Biochemist: Which surface does this 81-residue minibinder cover on phytoplasmal effector causing phyllody 1, from Candidatus Phytoplasma aurantifolia?

The target is: MTPYQSQLIFLLLKITALKPPKSLLDKDKETKDQEINNLKQVDKRDNKDKIKQLQDELEEIVEQISDINSQICKLEAYQKYYQEILNDSENYKSILEERCEKDKKEYQNSILSELNSLYEIASAEG

The starting binder is: SSEFKKKALKLLDKHADDLSDDELEFYRKLIEAMVAFVDGEDKEALKLLKEALEMEVDADEDSKEKIAKIVELLEEIIKNQ

Structural biologist: Mainly a helical, largely hydrophobic stretch from target Gln5 to Lys27, plus a patch around target Tyr119. All the structures and outcomes here are computed predictions, untested by experiment.

Biochemist: The first round is Phe37Trp/Ile70Lys. Binder Phe37 touches target Ser6, Ile9, Phe10 and Leu13, and binder Ile70 touches target Ile9, Leu12 and Leu13. Does predicted binding get worse or better?

Structural biologist: Worse, most likely, and the variant cannot be placed reliably. A bulkier ring or a charge among hydrophobic residues could be responsible.

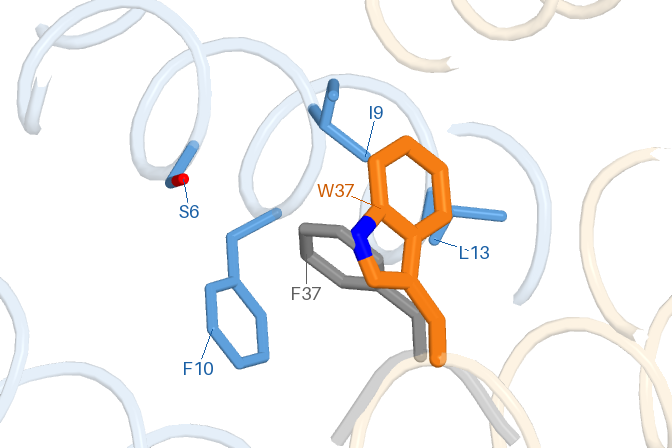
Phe37Trp overlaid on the earlier pose, with the old side chain gray, the new one orange, and target Ser6, Ile9, Phe10 and Leu13 blue. Here and below, any dashes link polar atoms that lie close in one sampled model; only those that persist from model to model count as bonds in the text.

Biochemist: Tyr27Val/Phe37Tyr changes that same phenylalanine and binder Tyr27, which rests on target Pro20. Should we expect improvement?

Structural biologist: No, expect a decline, again with an uncertain pose. Burying a hydroxyl may be costly, as may losing the ring against proline. The start remains the running best.

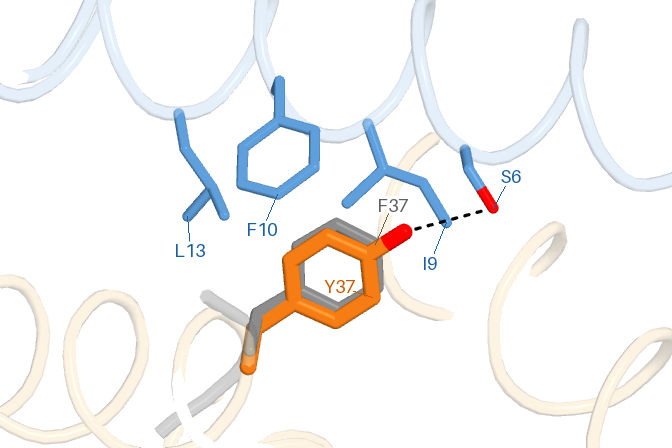
Phe37Tyr beside target Ser6, Ile9, Phe10 and Leu13.

Biochemist: In the binder's first helix, the backbone of Asp18 hydrogen-bonds to target Lys27. Is Asp18Asn predicted to bind more strongly?

Structural biologist: No, it appears comparable and is not kept. Asparagine lies against target Leu24 instead, perhaps an even trade.

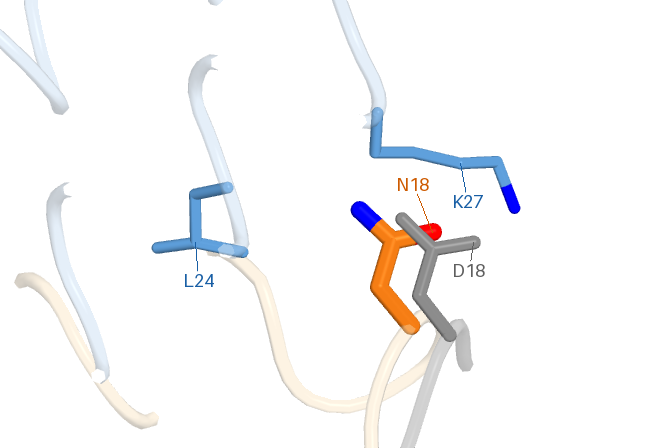
Asp18Asn with target Leu24 and Lys27.

Biochemist: Binder Leu11 touches target Ala122, while binder Lys14 hydrogen-bonds to that alanine's backbone and meets target Glu125. Is Leu11Arg/Lys14Phe a weaker or stronger partner?

Structural biologist: Weaker, the prediction suggests. With no dependable pose, contacts cannot tell us why.

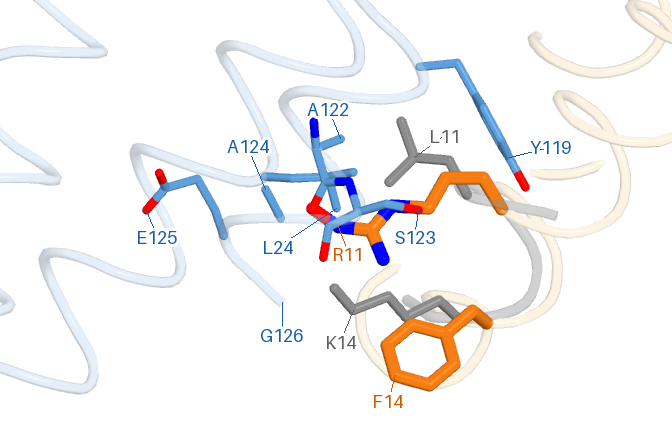
Leu11Arg/Lys14Phe near target Leu24, Tyr119, Ala122 and Glu125.

Biochemist: Ile70Ala trims the fourth-helix residue facing target Ile9, Leu12 and Leu13. Is predicted binding worse or better?

Structural biologist: Better, most likely, making this the running best. Alanine retains only target Leu13, while binder Phe37 loses that contact and binder Asp18 gains target Leu24. A smaller side chain may let the helices settle more comfortably.

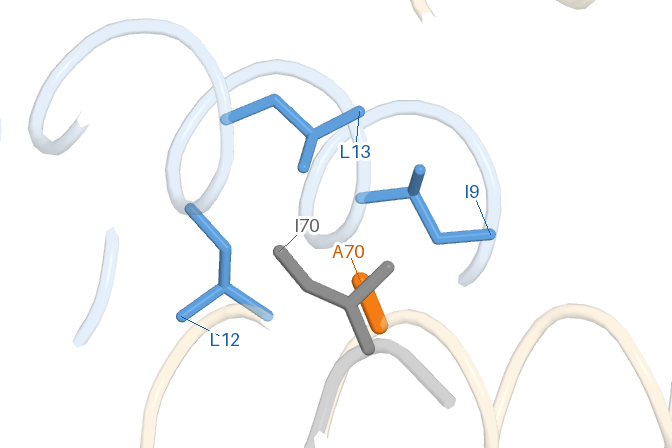
Ile70Ala facing target Ile9, Leu12 and Leu13.

Biochemist: Binder Leu11 now rests on target Tyr119. If we introduce Leu11Tyr, should the binder improve?

Structural biologist: Yes, improvement is expected, and it carries forward. Tyrosine reaches target Pro21, Leu24, Tyr119 and Ala122, so its ring plausibly bridges the two patches.

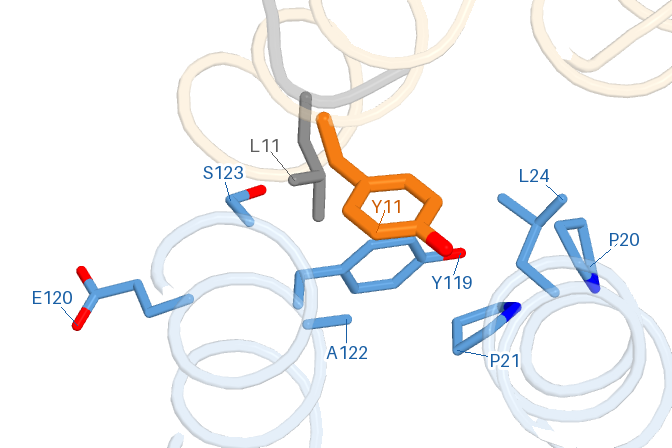
Leu11Tyr among target Pro21, Leu24, Tyr119 and Ala122.

Biochemist: In the binder's second helix, Met34 touches target Leu13 and Lys14, and Val38 touches target Phe10. Is Met34Tyr/Val38Gln predicted to bind more strongly?

Structural biologist: Yes, it appears to, and both substitutions join the running best. Those contacts persist, and binder Tyr34 adds target Phe10. An aromatic ring may cover this surface better, though the pair's effects are not separated.

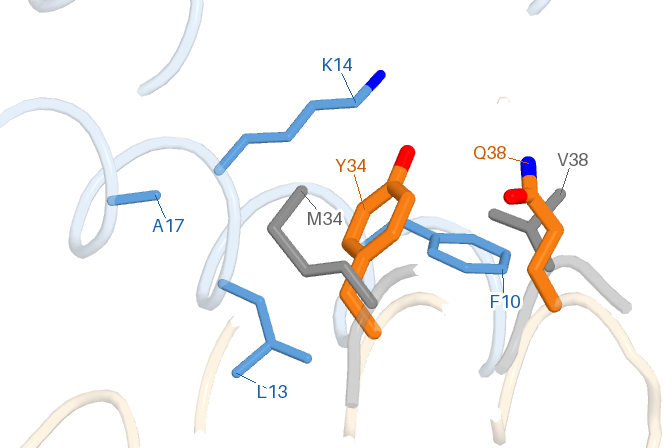
Met34Tyr/Val38Gln with target Phe10, Leu13, Lys14 and Ala17.

Biochemist: Binder Leu12 has no consistent contact with the target. Is Leu12Asn a weaker or stronger partner?

Structural biologist: Weaker, by prediction, so leucine stays. Asparagine makes no lasting contact either, and binder Phe4 loses target Leu115. A polar residue less suited to helices may unsettle the binder's own fold.

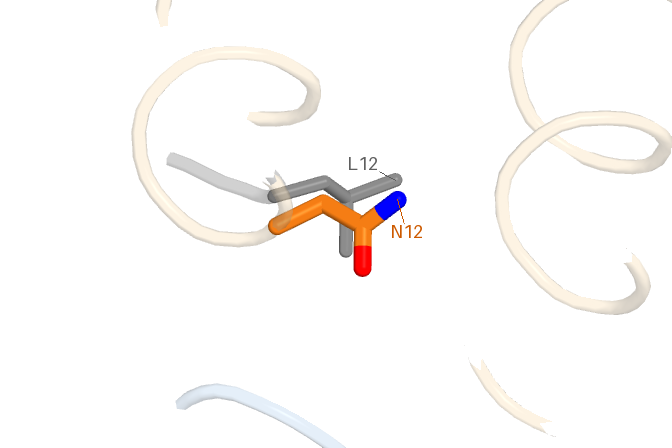
Leu12Asn, with no target residue close enough to draw.

Biochemist: Binder Asp18 now lies against target Leu24. Does Asp18Glu make predicted binding worse or better?

Structural biologist: Most likely neither, so aspartate stays. Glutamate keeps that contact but approaches target Asp28, where repulsion may cancel any benefit of its length.

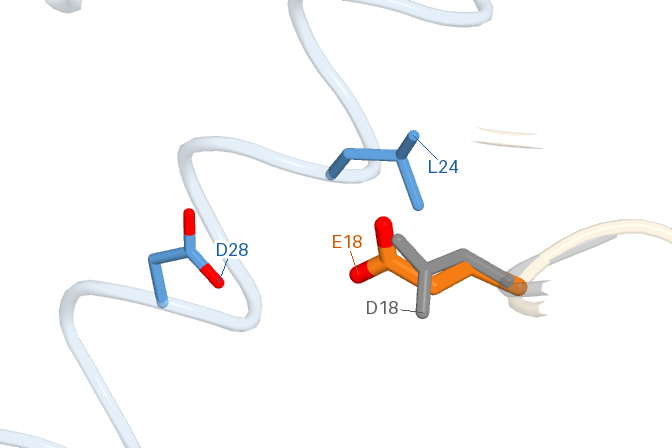
Asp18Glu near target Leu24 and Asp28.

Biochemist: Next is Tyr27Lys/Tyr34Phe/Ser63Thr/Lys69Gln. Binder Tyr27 touches target Lys19 and Pro20, and binder Tyr34 covers target Phe10, Leu13 and Lys14. Binder Ser63 grazes target Thr16 and Lys19, and binder Lys69 meets target Leu12. Should we expect improvement?

Structural biologist: Yes, improvement is expected, and all four enter the running best. Binder Lys27 keeps target Pro20, and binder Phe34 adds target Ala17. Binder Thr63 and Gln69 hydrogen-bond to target Lys19 and Gln83, respectively. The pose also shifts, with binder Phe4 leaving target Leu115 for Ala17 and Leu18. Packing and hydrogen bonds may both help, but no single substitution can take the credit.

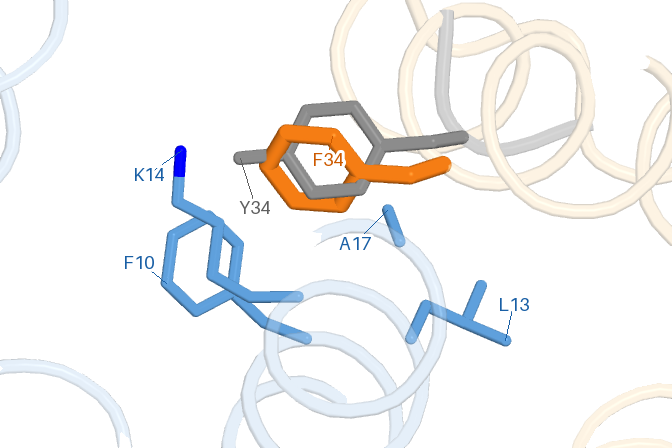
Tyr34Phe, with the old binder overlaid on the new pose, beside target Phe10, Leu13, Lys14 and Ala17.

Biochemist: Phe34Leu/Gln38Phe replaces that ring, which spans target Phe10, Leu13, Lys14 and Ala17, and a glutamine skimming target Phe10 and Tyr119. Is stronger binding predicted?

Structural biologist: No, modelled binding is far weaker, and the pair is dropped. Binder Leu34 misses target Ala17, binder Phe38 meets target Phe10, and the pose moves, taking binder Phe4 off target Ala17 and Leu18. Either the lost ring or the added bulk might dislodge it.

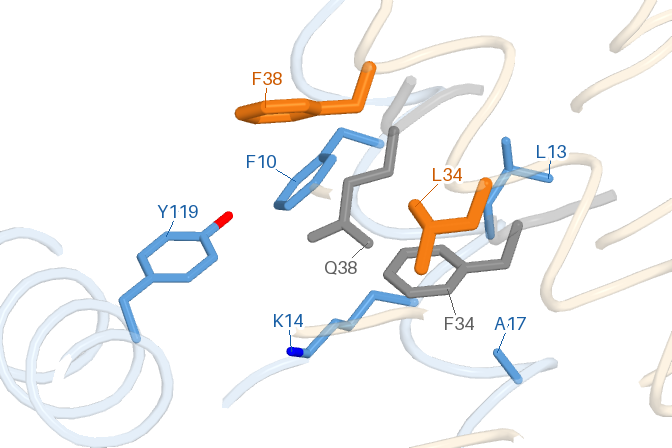
Phe34Leu/Gln38Phe with target Phe10, Leu13, Lys14, Ala17 and Tyr119.

Biochemist: Binder Glu56 sits in a loop, without a regular target contact. Is Glu56Asp a weaker or stronger partner?

Structural biologist: Apparently neither, as modelled. Aspartate preserves the charge and likewise engages nothing on the target, so the running best stands.

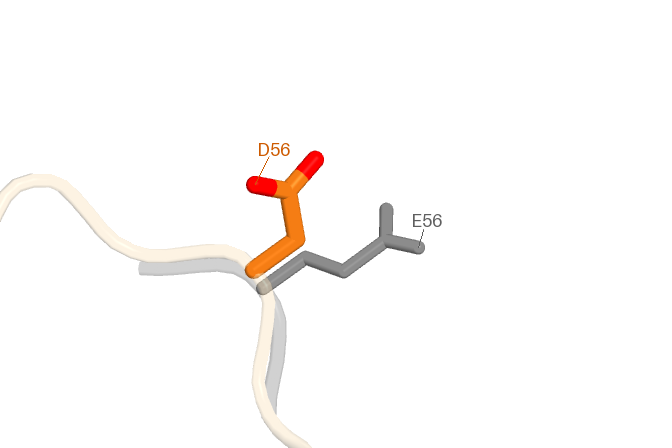
Glu56Asp, with no target residue within drawing range.

Biochemist: Asp21Lys reverses a charge in the binder's second helix, also without a stable target contact. Is predicted binding worse or better?

Structural biologist: Most likely neither, presumably because lysine finds no partner either. It is not kept.

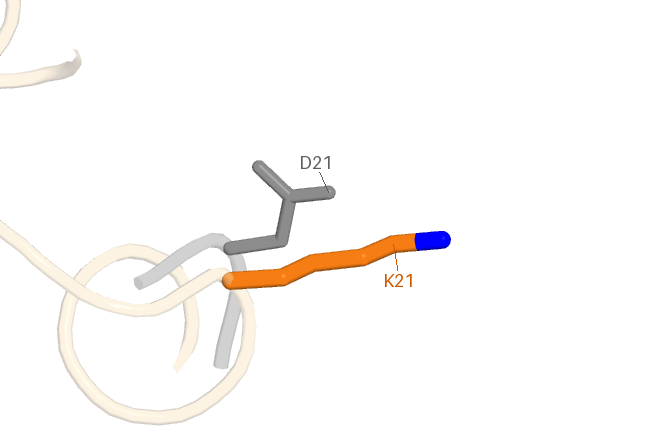
Asp21Lys, with no target residue near enough to show.

Biochemist: Binder Tyr11 now touches target Leu24 and Leu25 and hydrogen-bonds to target Asp28. Should Tyr11Asn improve the binder?

Structural biologist: No, expect no meaningful change, and tyrosine stays. Asparagine only brushes target Pro21 and Leu24, suggesting that the ring matters less since the pose shifted.

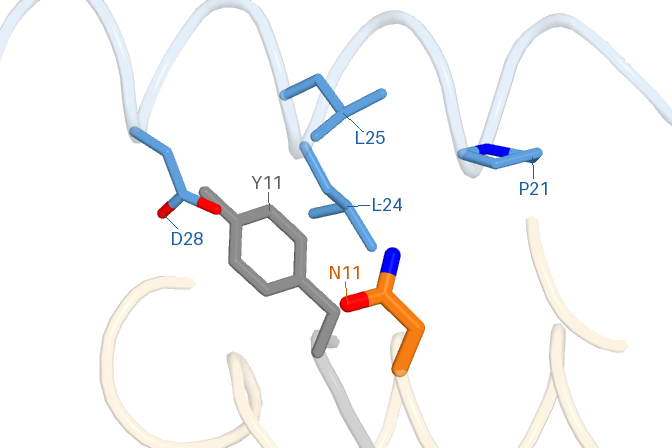
Tyr11Asn beside target Pro21, Leu24, Leu25 and Asp28.

Biochemist: Tyr11Leu/Leu49Ser replaces that same tyrosine and a third-helix leucine touching target Leu13. Is it predicted to bind more strongly?

Structural biologist: Yes, it appears to, and it becomes the running best. Binder Leu11 fits against target Pro21, Leu24 and Leu25, while binder Ser49 hardly reaches target Leu13. Binder Thr63 and Ile67 gain target Thr16. Leucine may suit its nonpolar patch, or serine may make room for closer packing.

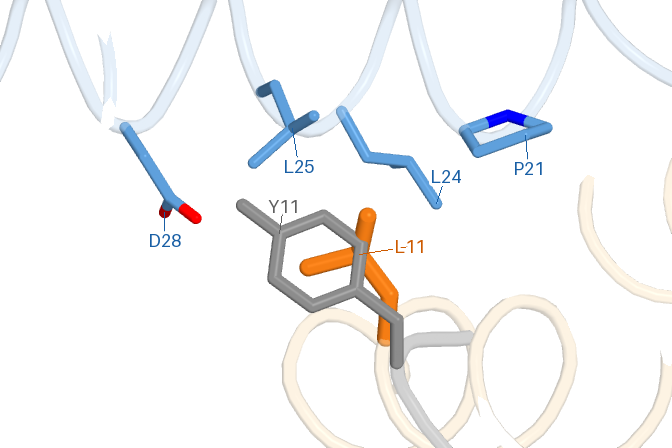
Tyr11Leu beside target Pro21, Leu24, Leu25 and Asp28.

Biochemist: Binder Gln69 touches target Leu12 and hydrogen-bonds to target Gln83. Is Gln69Leu a weaker or stronger partner?

Structural biologist: Apparently neither, in the prediction, so glutamine stays. Leucine keeps the packing without the hydrogen bond, which may therefore contribute little.

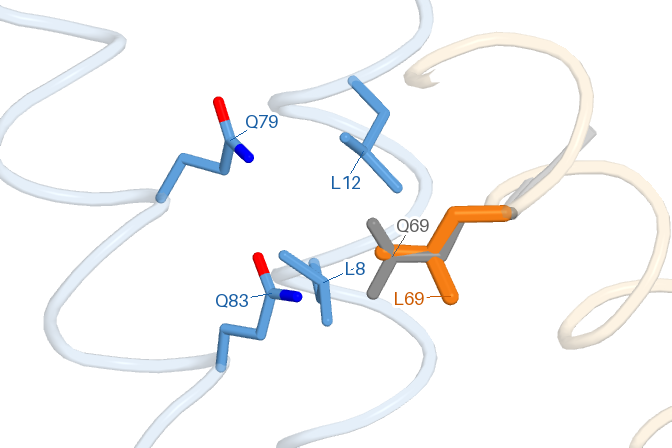
Gln69Leu with target Leu8, Leu12, Gln79 and Gln83.

Biochemist: Binder Leu73 lies against target Leu8 and Ile9. Does Leu73Phe make predicted binding worse or better?

Structural biologist: Most likely neither, and it is not kept. The ring adds target Gln5, Leu12 and Leu86, but binder Phe37 loses target Ser6. Leucine may already supply the useful packing.

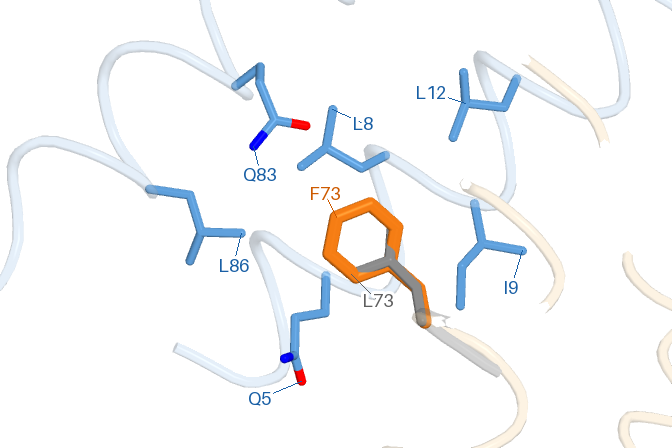
Leu73Phe among target Gln5, Leu8, Ile9, Leu12 and Leu86.

Biochemist: Binder Leu19, in a loop, grazes target Leu24 and Lys27. Binder Asp62 forms a salt bridge with target Lys19, near target Glu76. Should Leu19Val/Asp62Glu bring improvement?

Structural biologist: No, expect no meaningful change, and neither is kept. Valine rests on target Lys27, while glutamate retains both the salt bridge and the nearby like charge, probably leaving the balance intact.

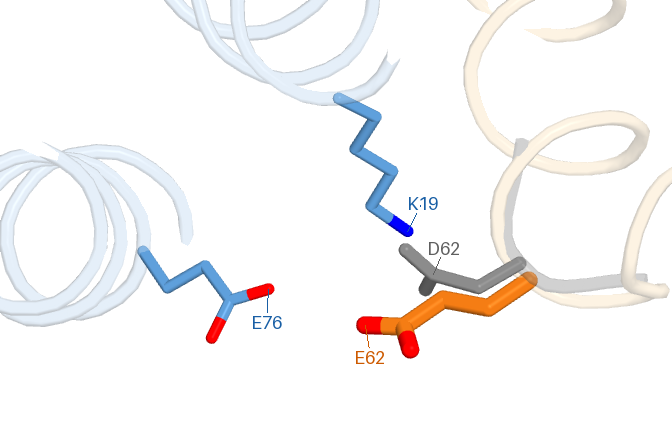
Asp62Glu with target Lys19 and Glu76.

Biochemist: Which design is best overall?

Structural biologist: The one carrying Tyr27Lys/Met34Phe/Val38Gln/Leu49Ser/Ser63Thr/Lys69Gln/Ile70Ala. It is predicted to be far better than the start, with a confidently modelled interface.

Its sequence is: SSEFKKKALKLLDKHADDLSDDELEFKRKLIEAFVAFQDGEDKEALKLSKEALEMEVDADEDTKEKIAQAVELLEEIIKNQ

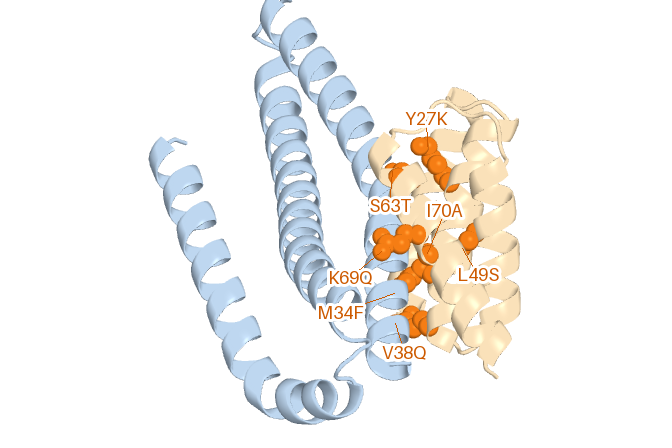
The final complex, with the target pale blue, the binder pale orange and side chains that differ from the start as orange spheres.

Biochemist: What does this target want from a binder?

Structural biologist: The predictions favor a hydrophobic face with well-matched side-chain sizes. Binder Phe34 and Phe37 lay aromatic rings over target Phe10 and Leu13, while aliphatic binder Leu73, Leu74 and Ile77 surround target Ile9. Binder Phe4 and Leu11 extend the coverage along target Ala17 to Leu25, though position 11 tolerates variety. Small alanine is favored at binder position 70, whereas binder Ser49 and Phe34 are supported only in combinations.

Among polar contacts, the favored design meets target Lys19 with acidic binder Asp60 and Asp62 and a hydrogen bond from Thr63, and meets target Asp28 with binder Lys14 and His15.

The predictions disfavor asparagine at binder position 12. With less certainty about the individual culprits, they also discourage enlarging binder Phe37, placing a charge at 70, pairing arginine at 11 with phenylalanine at 14, and especially moving the aromatic ring from 34 to 38.